The starting design is a 70-residue minibinder that rests its second and third helices against the target, a methylated-DNA-[protein]-cysteine S-methyltransferase DNA binding domain-containing protein.

Target: MINWFEEHPNWPHRALQIWLILIGTAYSRQTMTYGQLAAMLRFEGAGVLSNPLDHILCYCESNGLPPLTCLVVNQVTGLPGNGLQLDDLHGDRERVYNFDWYSLMPPSPEALAEARQEMRG

Starting binder: MSDPVLDFLLKKMREAKTPEEFKKYLQQALLVLIDRNANPDLSEEERELFEKYADEITDVWKEMHIKLNQ

Folding the sequences together gives this model.
């Protein structure tokens, strides 16, 4: 199985940045739009974010963690992206905000790839 | 190129004596990193600098996680 990050060599650093940005955003009890996140990483558009965010979501689900990516929202709707529907967005955000993300290390690219493969493969 | 605020916070992270002290400075470092990356005029050199700070924060975190949890 080819690790998605091996075919996209810039994404290991960017995935780490995304994780750090999101846990910091969780500490501030904020959300951000896909456009804001893309701009922070100097992408011209937000479409490139769907794959790395799905890796992070899969990692959280497979490890019993709150769905960290629910903090990234569409600017128009204020809701997370269309690929996943959350039964209780307010509850999920409260779990994300209250979780101690600092008790665990950020996931490695290998862990992200493994989690996505298990859930989507 | 360097960022004196991030340099200071990394130093405090390395000097931390408890997990609570470490977490405090780590959280502050992540908020500063977010603020720096939110600059709409961020140059490619600055983006690369803050990418390196993200790596350094993670390296210190790995080291201190082991040290403070023994």
């Amino acid at each position: 199985m080819i690790n998605w990050f091996e075919e996209h060599p810039n994404w290991p650093h960017r995935a780490l940045q995304i994780w750090l940005i999101l846990i910091g955003t969780a500490y501030s009890r904020q959300t951000m739009t896909y456009g804001q996140l893309a701009a922070m990483l100097r992408f011209e558009g937000a479409g490139v974010l769907s794959n790395p965010l799905d890796h992070i979501l899969c990692y959280c689900e497979s490890n019993g963690l709150p769905p960290l990516t629910c903090l990234v929202v569409n600017q128009v709707t204020g809701l997370p992206g269309n690929g996943l529907q959350l039964d209780d967005l307010h509850g999920d955000r409260e779990r994300v905000y209250n979780f101690d993300w600092y008790s665990l290390m950020p996931p490695s690219p290998e862990a992200l790839a493994e989690a996505r493969q298990e859930m989507r493969g | 190129m360097s960022d004196p605020v991030l340099d200071f916070l990394l130093k405090k992270m390395r000097e931390a004596k408890t997990p609570e002290e470490f977490k405090k400075y780590l959280q502050q470092a992540l908020l500063v990193l977010i603020d720096r990356n939110a600059n709409p005029d961020l140059s490619e050199e600055e983006r690369e600098l803050f990418e390196k700070y993200a790596d350094e924060i993670t390296d210190v975190w790995k080291e201190m996680h082991i040290k403070l949890n023994q």

Helix 2 runs from target Asp100 and Tyr102 past Leu20 to Met40, while helix 3 reaches from target Arg42 past His13 to Pro106. All structures and rankings here are computed predictions, with nothing measured at the bench. Each step alters the parent sequence, the best binder so far, and its substitutions carry forward only if it ranks higher.

## Step 1: Position 54

What does changing alanine 54 to asparagine do? The ranking stays about level. Both side chains only graze target Gln17 and Leu20, so the added amide seems to find little use.

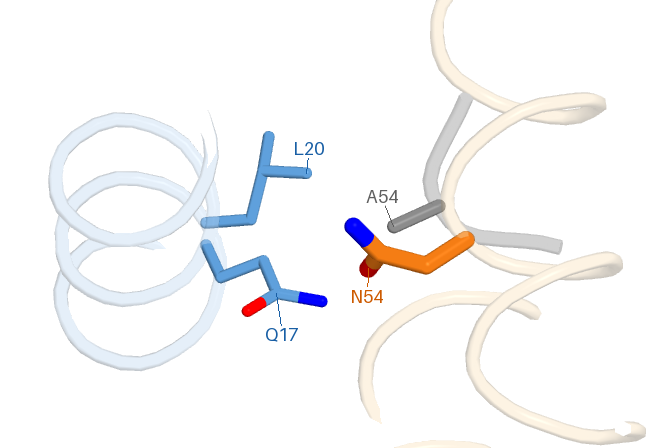
Alanine 54 (gray) to asparagine (orange), beside target Gln17 and Leu20 (blue). The close-ups each come from a single predicted structure, whose polar contacts are dashed; the text follows the consensus of the predictions, so the two can differ.

## Step 2: Position 37

How does asparagine 37 to leucine fare? It ranks far higher and becomes the parent sequence. Both residues lie against target Met40, but leucine probably suits that greasy side chain better. Binder Glu51 also gains salt bridges to target Arg14 and Arg42.

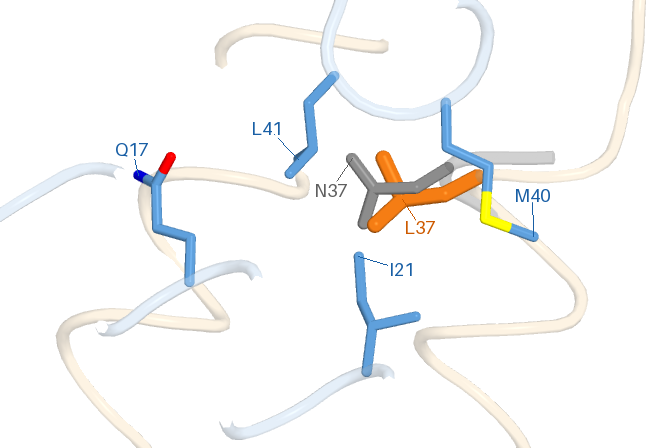
Asparagine 37 to leucine, near target Ile21, Met40 and Leu41.

## Step 3: Positions 31 and 65

What about leucine 31 to asparagine with histidine 65 to methionine? The pair ranks lower. Position 31 loses its packing against target Tyr27, while position 65 stays on target Leu104 and Met105 but gives up a hydrogen bond to the Ser103 backbone. Either loss could be responsible.

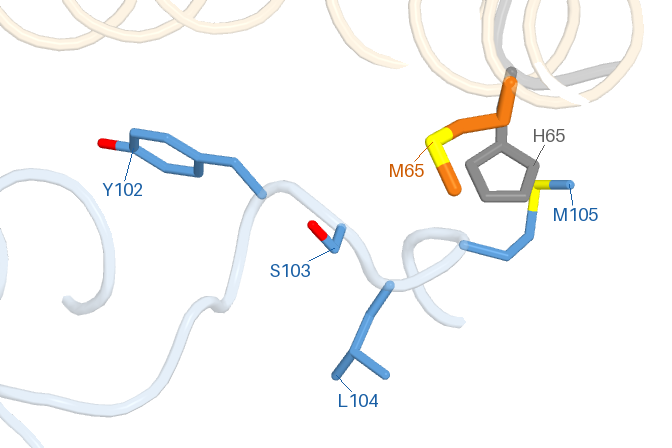
Histidine 65 to methionine, beside target Ser103, Leu104 and Met105.

## Step 4: Positions 34, 37, 48 and 51

What follows from isoleucine 34 to leucine, leucine 37 to asparagine, glutamate 48 to glutamine and glutamate 51 to lysine? The ranking hardly moves, although the binder shifts. Position 34 leaves target Gly24 and Met40 for Gln17, position 37 moves to target Phe5, position 48 drifts out of contact and position 51 loses its salt bridges. New contacts may offset the losses.

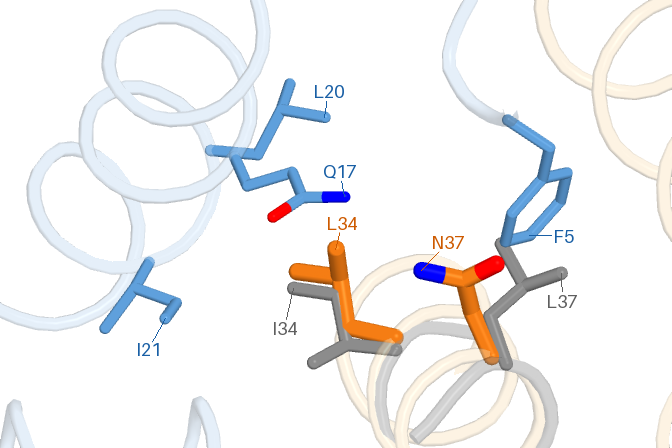
Isoleucine 34 to leucine and leucine 37 to asparagine near target Phe5 and Gln17, with the old binder overlaid on the new pose.

## Step 5: Position 37

Where does leucine 37 to histidine land? Far lower than the parent sequence. Histidine still meets target Met40, but its polar ring is probably a poorer partner. The salt bridge from binder Glu51 to target Arg42 also disappears.

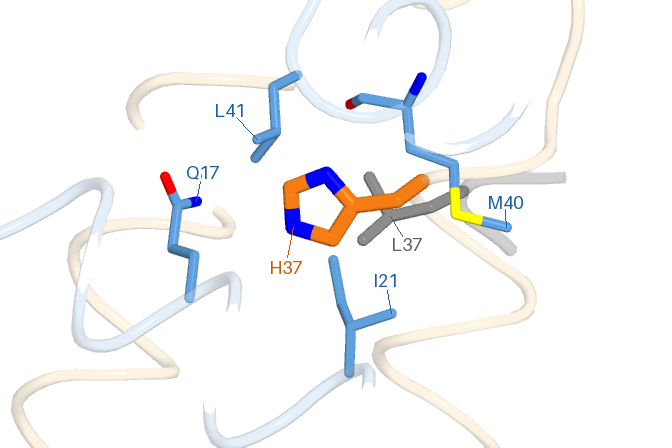
Leucine 37 to histidine, near target Met40 and Leu41.

## Step 6: Positions 23 and 27

What happens with lysine 23 to tyrosine and glutamine 27 to isoleucine? The design ranks far lower and cannot be placed reliably. In the parent sequence both positions touch target Tyr102, and the lysine pairs with target Asp100. Removing that charge may hurt, though neither substitution is tested alone.

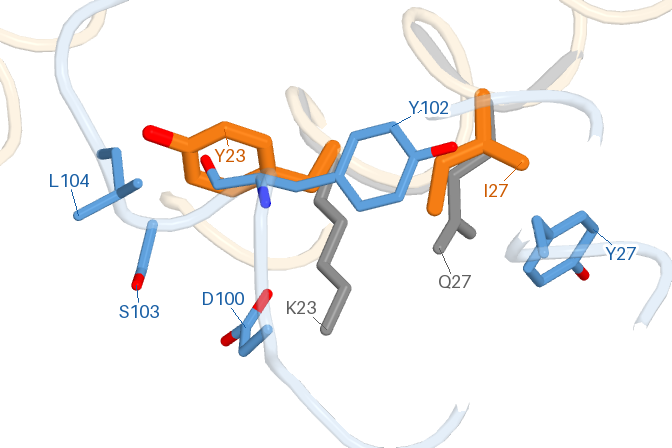
Lysine 23 to tyrosine and glutamine 27 to isoleucine, overlaid on the earlier pose by target Tyr27, Asp100 and Tyr102.

## Step 7: Positions 37 and 47

How do leucine 37 to valine and arginine 47 to phenylalanine compare? Together they rank higher, and both carry forward. Valine keeps the contact with target Met40. Phenylalanine gives up hydrogen bonds to the target backbone but lies against target Leu41 and Arg42, plausibly relieving repulsion between the arginines.

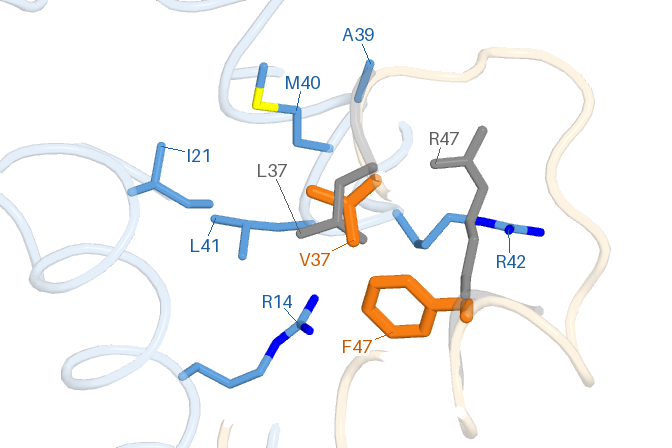
Leucine 37 to valine and arginine 47 to phenylalanine, by target Met40, Leu41 and Arg42.

## Step 8: Positions 37 and 61

What comes of valine 37 to tyrosine with tryptophan 61 to valine? This variant ranks far lower. Tyrosine still reaches target Met40, but where tryptophan spans target Leu20, Ile23, Tyr102, Met105 and Pro106, valine retains only Pro106. Uncovering that hydrophobic patch is a likely cost, though the tyrosine may contribute.

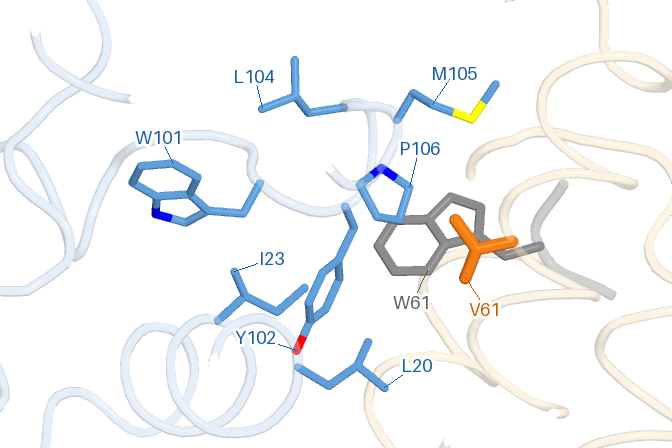
Tryptophan 61 to valine, among target Leu20, Ile23, Tyr102 and Pro106.

## Step 9: Position 27

What is the effect of glutamine 27 to arginine? The rank is essentially unchanged. Either residue lies along target Tyr27 and Tyr102, suggesting that the side chain's carbon stem matters more than its tip.

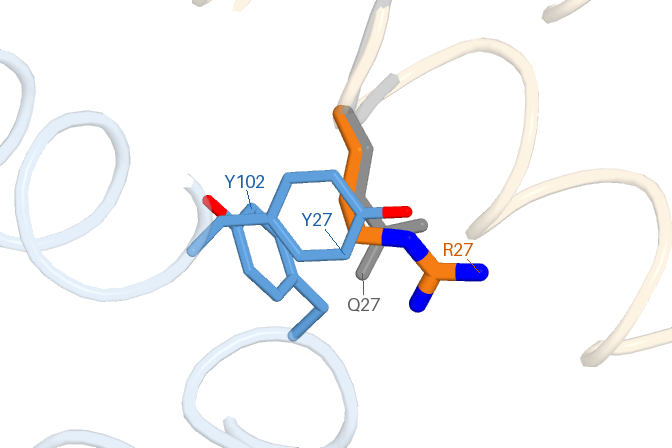
Glutamine 27 to arginine, beside target Tyr27 and Tyr102.

## Step 10: Positions 51 and 58

How about glutamate 51 to alanine plus threonine 58 to alanine? The result ranks lower. Position 58 still touches target Leu16, whereas position 51 loses its salt bridge to target Arg14 and hydrogen bond to Gln17. Those losses may explain the drop, but the substitutions are not separated.

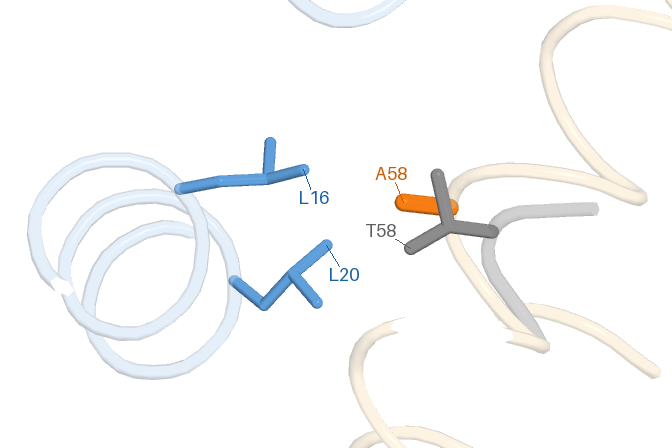
Threonine 58 to alanine, near target Leu16 and Leu20.

## Step 11: Positions 27 and 62

Where do glutamine 27 to glutamate and lysine 62 to alanine leave the design? Roughly level with the parent sequence. Glutamate keeps the packing against target Tyr27 and Tyr102, again suggesting indifference to charge here. Position 62 trades target Met105 for Pro106.

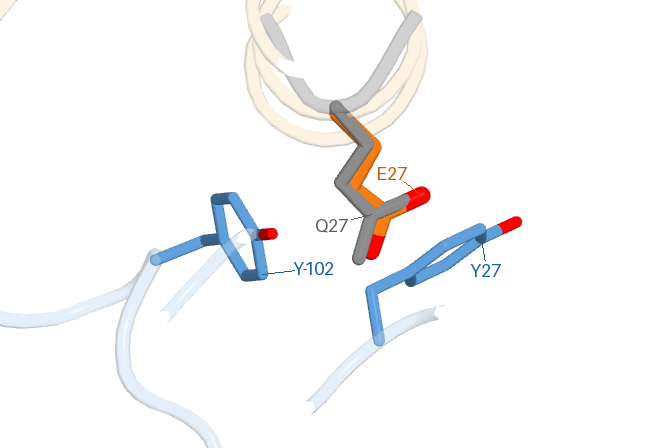
Glutamine 27 to glutamate, beside target Tyr27 and Tyr102.

## Step 12: Position 30

What does leucine 30 to valine do? It ranks about the same. The shorter side chain lets go of target Ile23 but still reaches Leu20 and Tyr102, which appears sufficient.

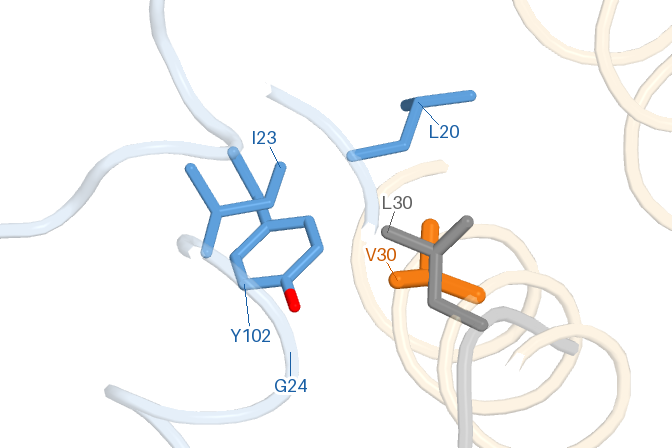
Leucine 30 to valine, among target Leu20, Ile23 and Tyr102.

## Step 13: Positions 30, 31, 37 and 58

What if leucine 30 to valine comes with leucine 31 to glutamine, valine 37 to leucine and threonine 58 to glycine? The combination ranks higher and is the new parent sequence. Position 31 exchanges packing against target Tyr27 for a hydrogen bond to Ser28. Positions 37 and 58 now only brush target Met40 and Leu16 respectively, while binder Ile57 joins Val30 against target Leu20. Val30 alone is neutral, so the gain presumably needs some of the other substitutions.

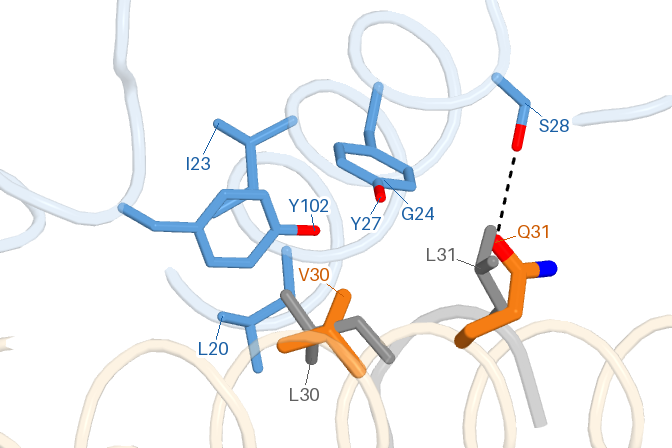
Leucine 30 to valine and leucine 31 to glutamine, near target Leu20, Tyr27 and Ser28.

## Step 14: Position 51

How does glutamate 51 to phenylalanine fare? The ranking holds about steady. Polar bonds to target Arg14 and Gln17 give way to packing against target Gln17, Leu41 and Arg42, apparently an even trade.

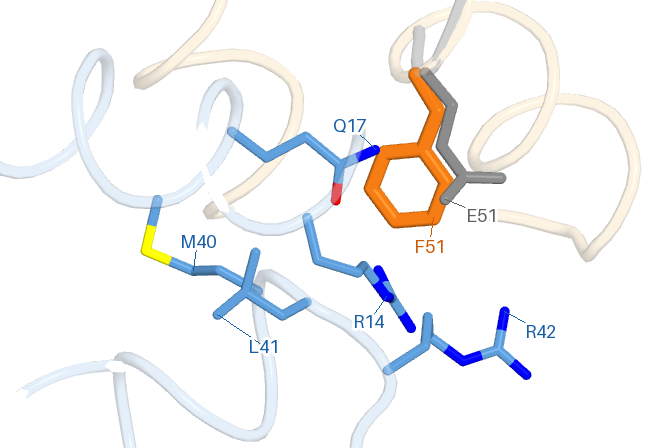
Glutamate 51 to phenylalanine, by target Arg14, Gln17, Leu41 and Arg42.

## Step 15: Positions 30 and 51

What about valine 30 to lysine with glutamate 51 to aspartate? They rank far lower, with no dependable placement of the binder. Lysine would bring charge to valine's hydrophobic site by target Leu20 and Tyr102, and the shorter aspartate might miss target Arg14. Both explanations are conjecture.

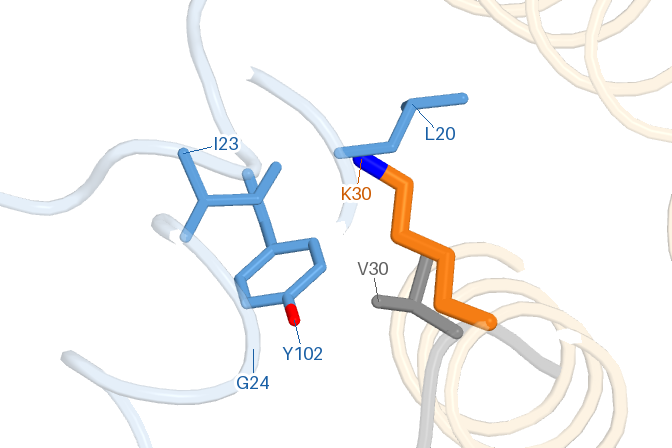
Valine 30 to lysine, with target Leu20, Ile23 and Tyr102.

## Step 16: Position 30

Where does valine 30 to phenylalanine rank? Far lower. The ring keeps valine's contacts and adds target Ile23, so its own contacts do not explain the fall. Binder Ile57 loses touch with target Leu20, hinting that the bulk disturbs neighbouring packing.

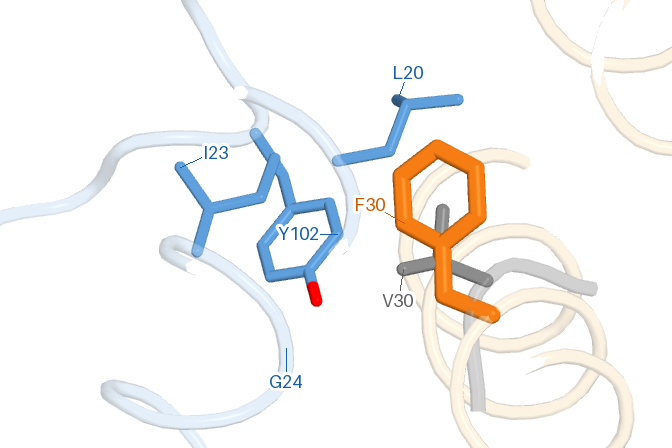
Valine 30 to phenylalanine, among target Leu20, Ile23 and Tyr102.

## Step 17: Positions 47, 54, 61 and 65

What follows from phenylalanine 47 to leucine, alanine 54 to glycine, tryptophan 61 to valine and histidine 65 to lysine? The design ranks far lower, and its position on the target is uncertain. It lacks the rings that cover target Leu41 and Arg42 and the patch around target Met105. Losing tryptophan echoes step 8, but again other substitutions accompany it.

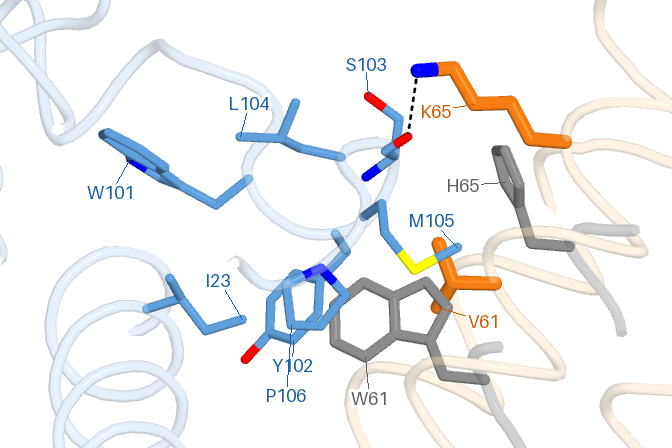
Tryptophan 61 to valine and histidine 65 to lysine, near target Tyr102, Met105 and Pro106.

## What the predictions favor

The best design comes from step 13 and ranks far higher than the start: MSDPVLDFLLKKMREAKTPEEFKKYLQQAVQVLIDRLANPDLSEEEFELFEKYADEIGDVWKEMHIKLNQ

It carries Val30, Gln31, Leu37, Phe47 and Gly58, and its interface is predicted with confidence.

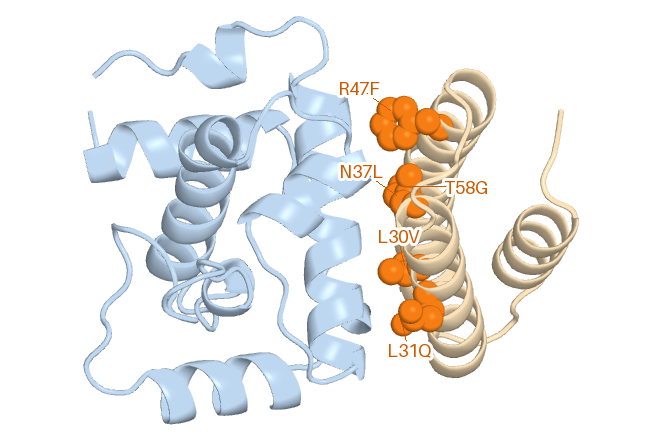
The final complex, with the target pale blue, the binder pale orange and side chains that differ from the start as orange spheres.

The predictions favor a hydrophobic centre over target Leu20, Ile23 and Tyr102, with tryptophan at binder position 61 and valine or leucine at 30. Near target Met40, Leu41 and Arg42, they favor leucine or valine at 37, with phenylalanine at 47 supported only as part of a pair.

Around this centre, the best design links Lys23 to target Asp100, Gln31 to target Ser28, and Glu51 to target Arg14 and Gln17. Position 51 also accepts phenylalanine, and position 27 tolerates either charge.

In this pose, the predictions argue most directly against phenylalanine at 30 and histidine at 37. Combined substitutions also caution against shrinking Trp61, placing charge at 30, removing the charge at 23 or shortening Glu51.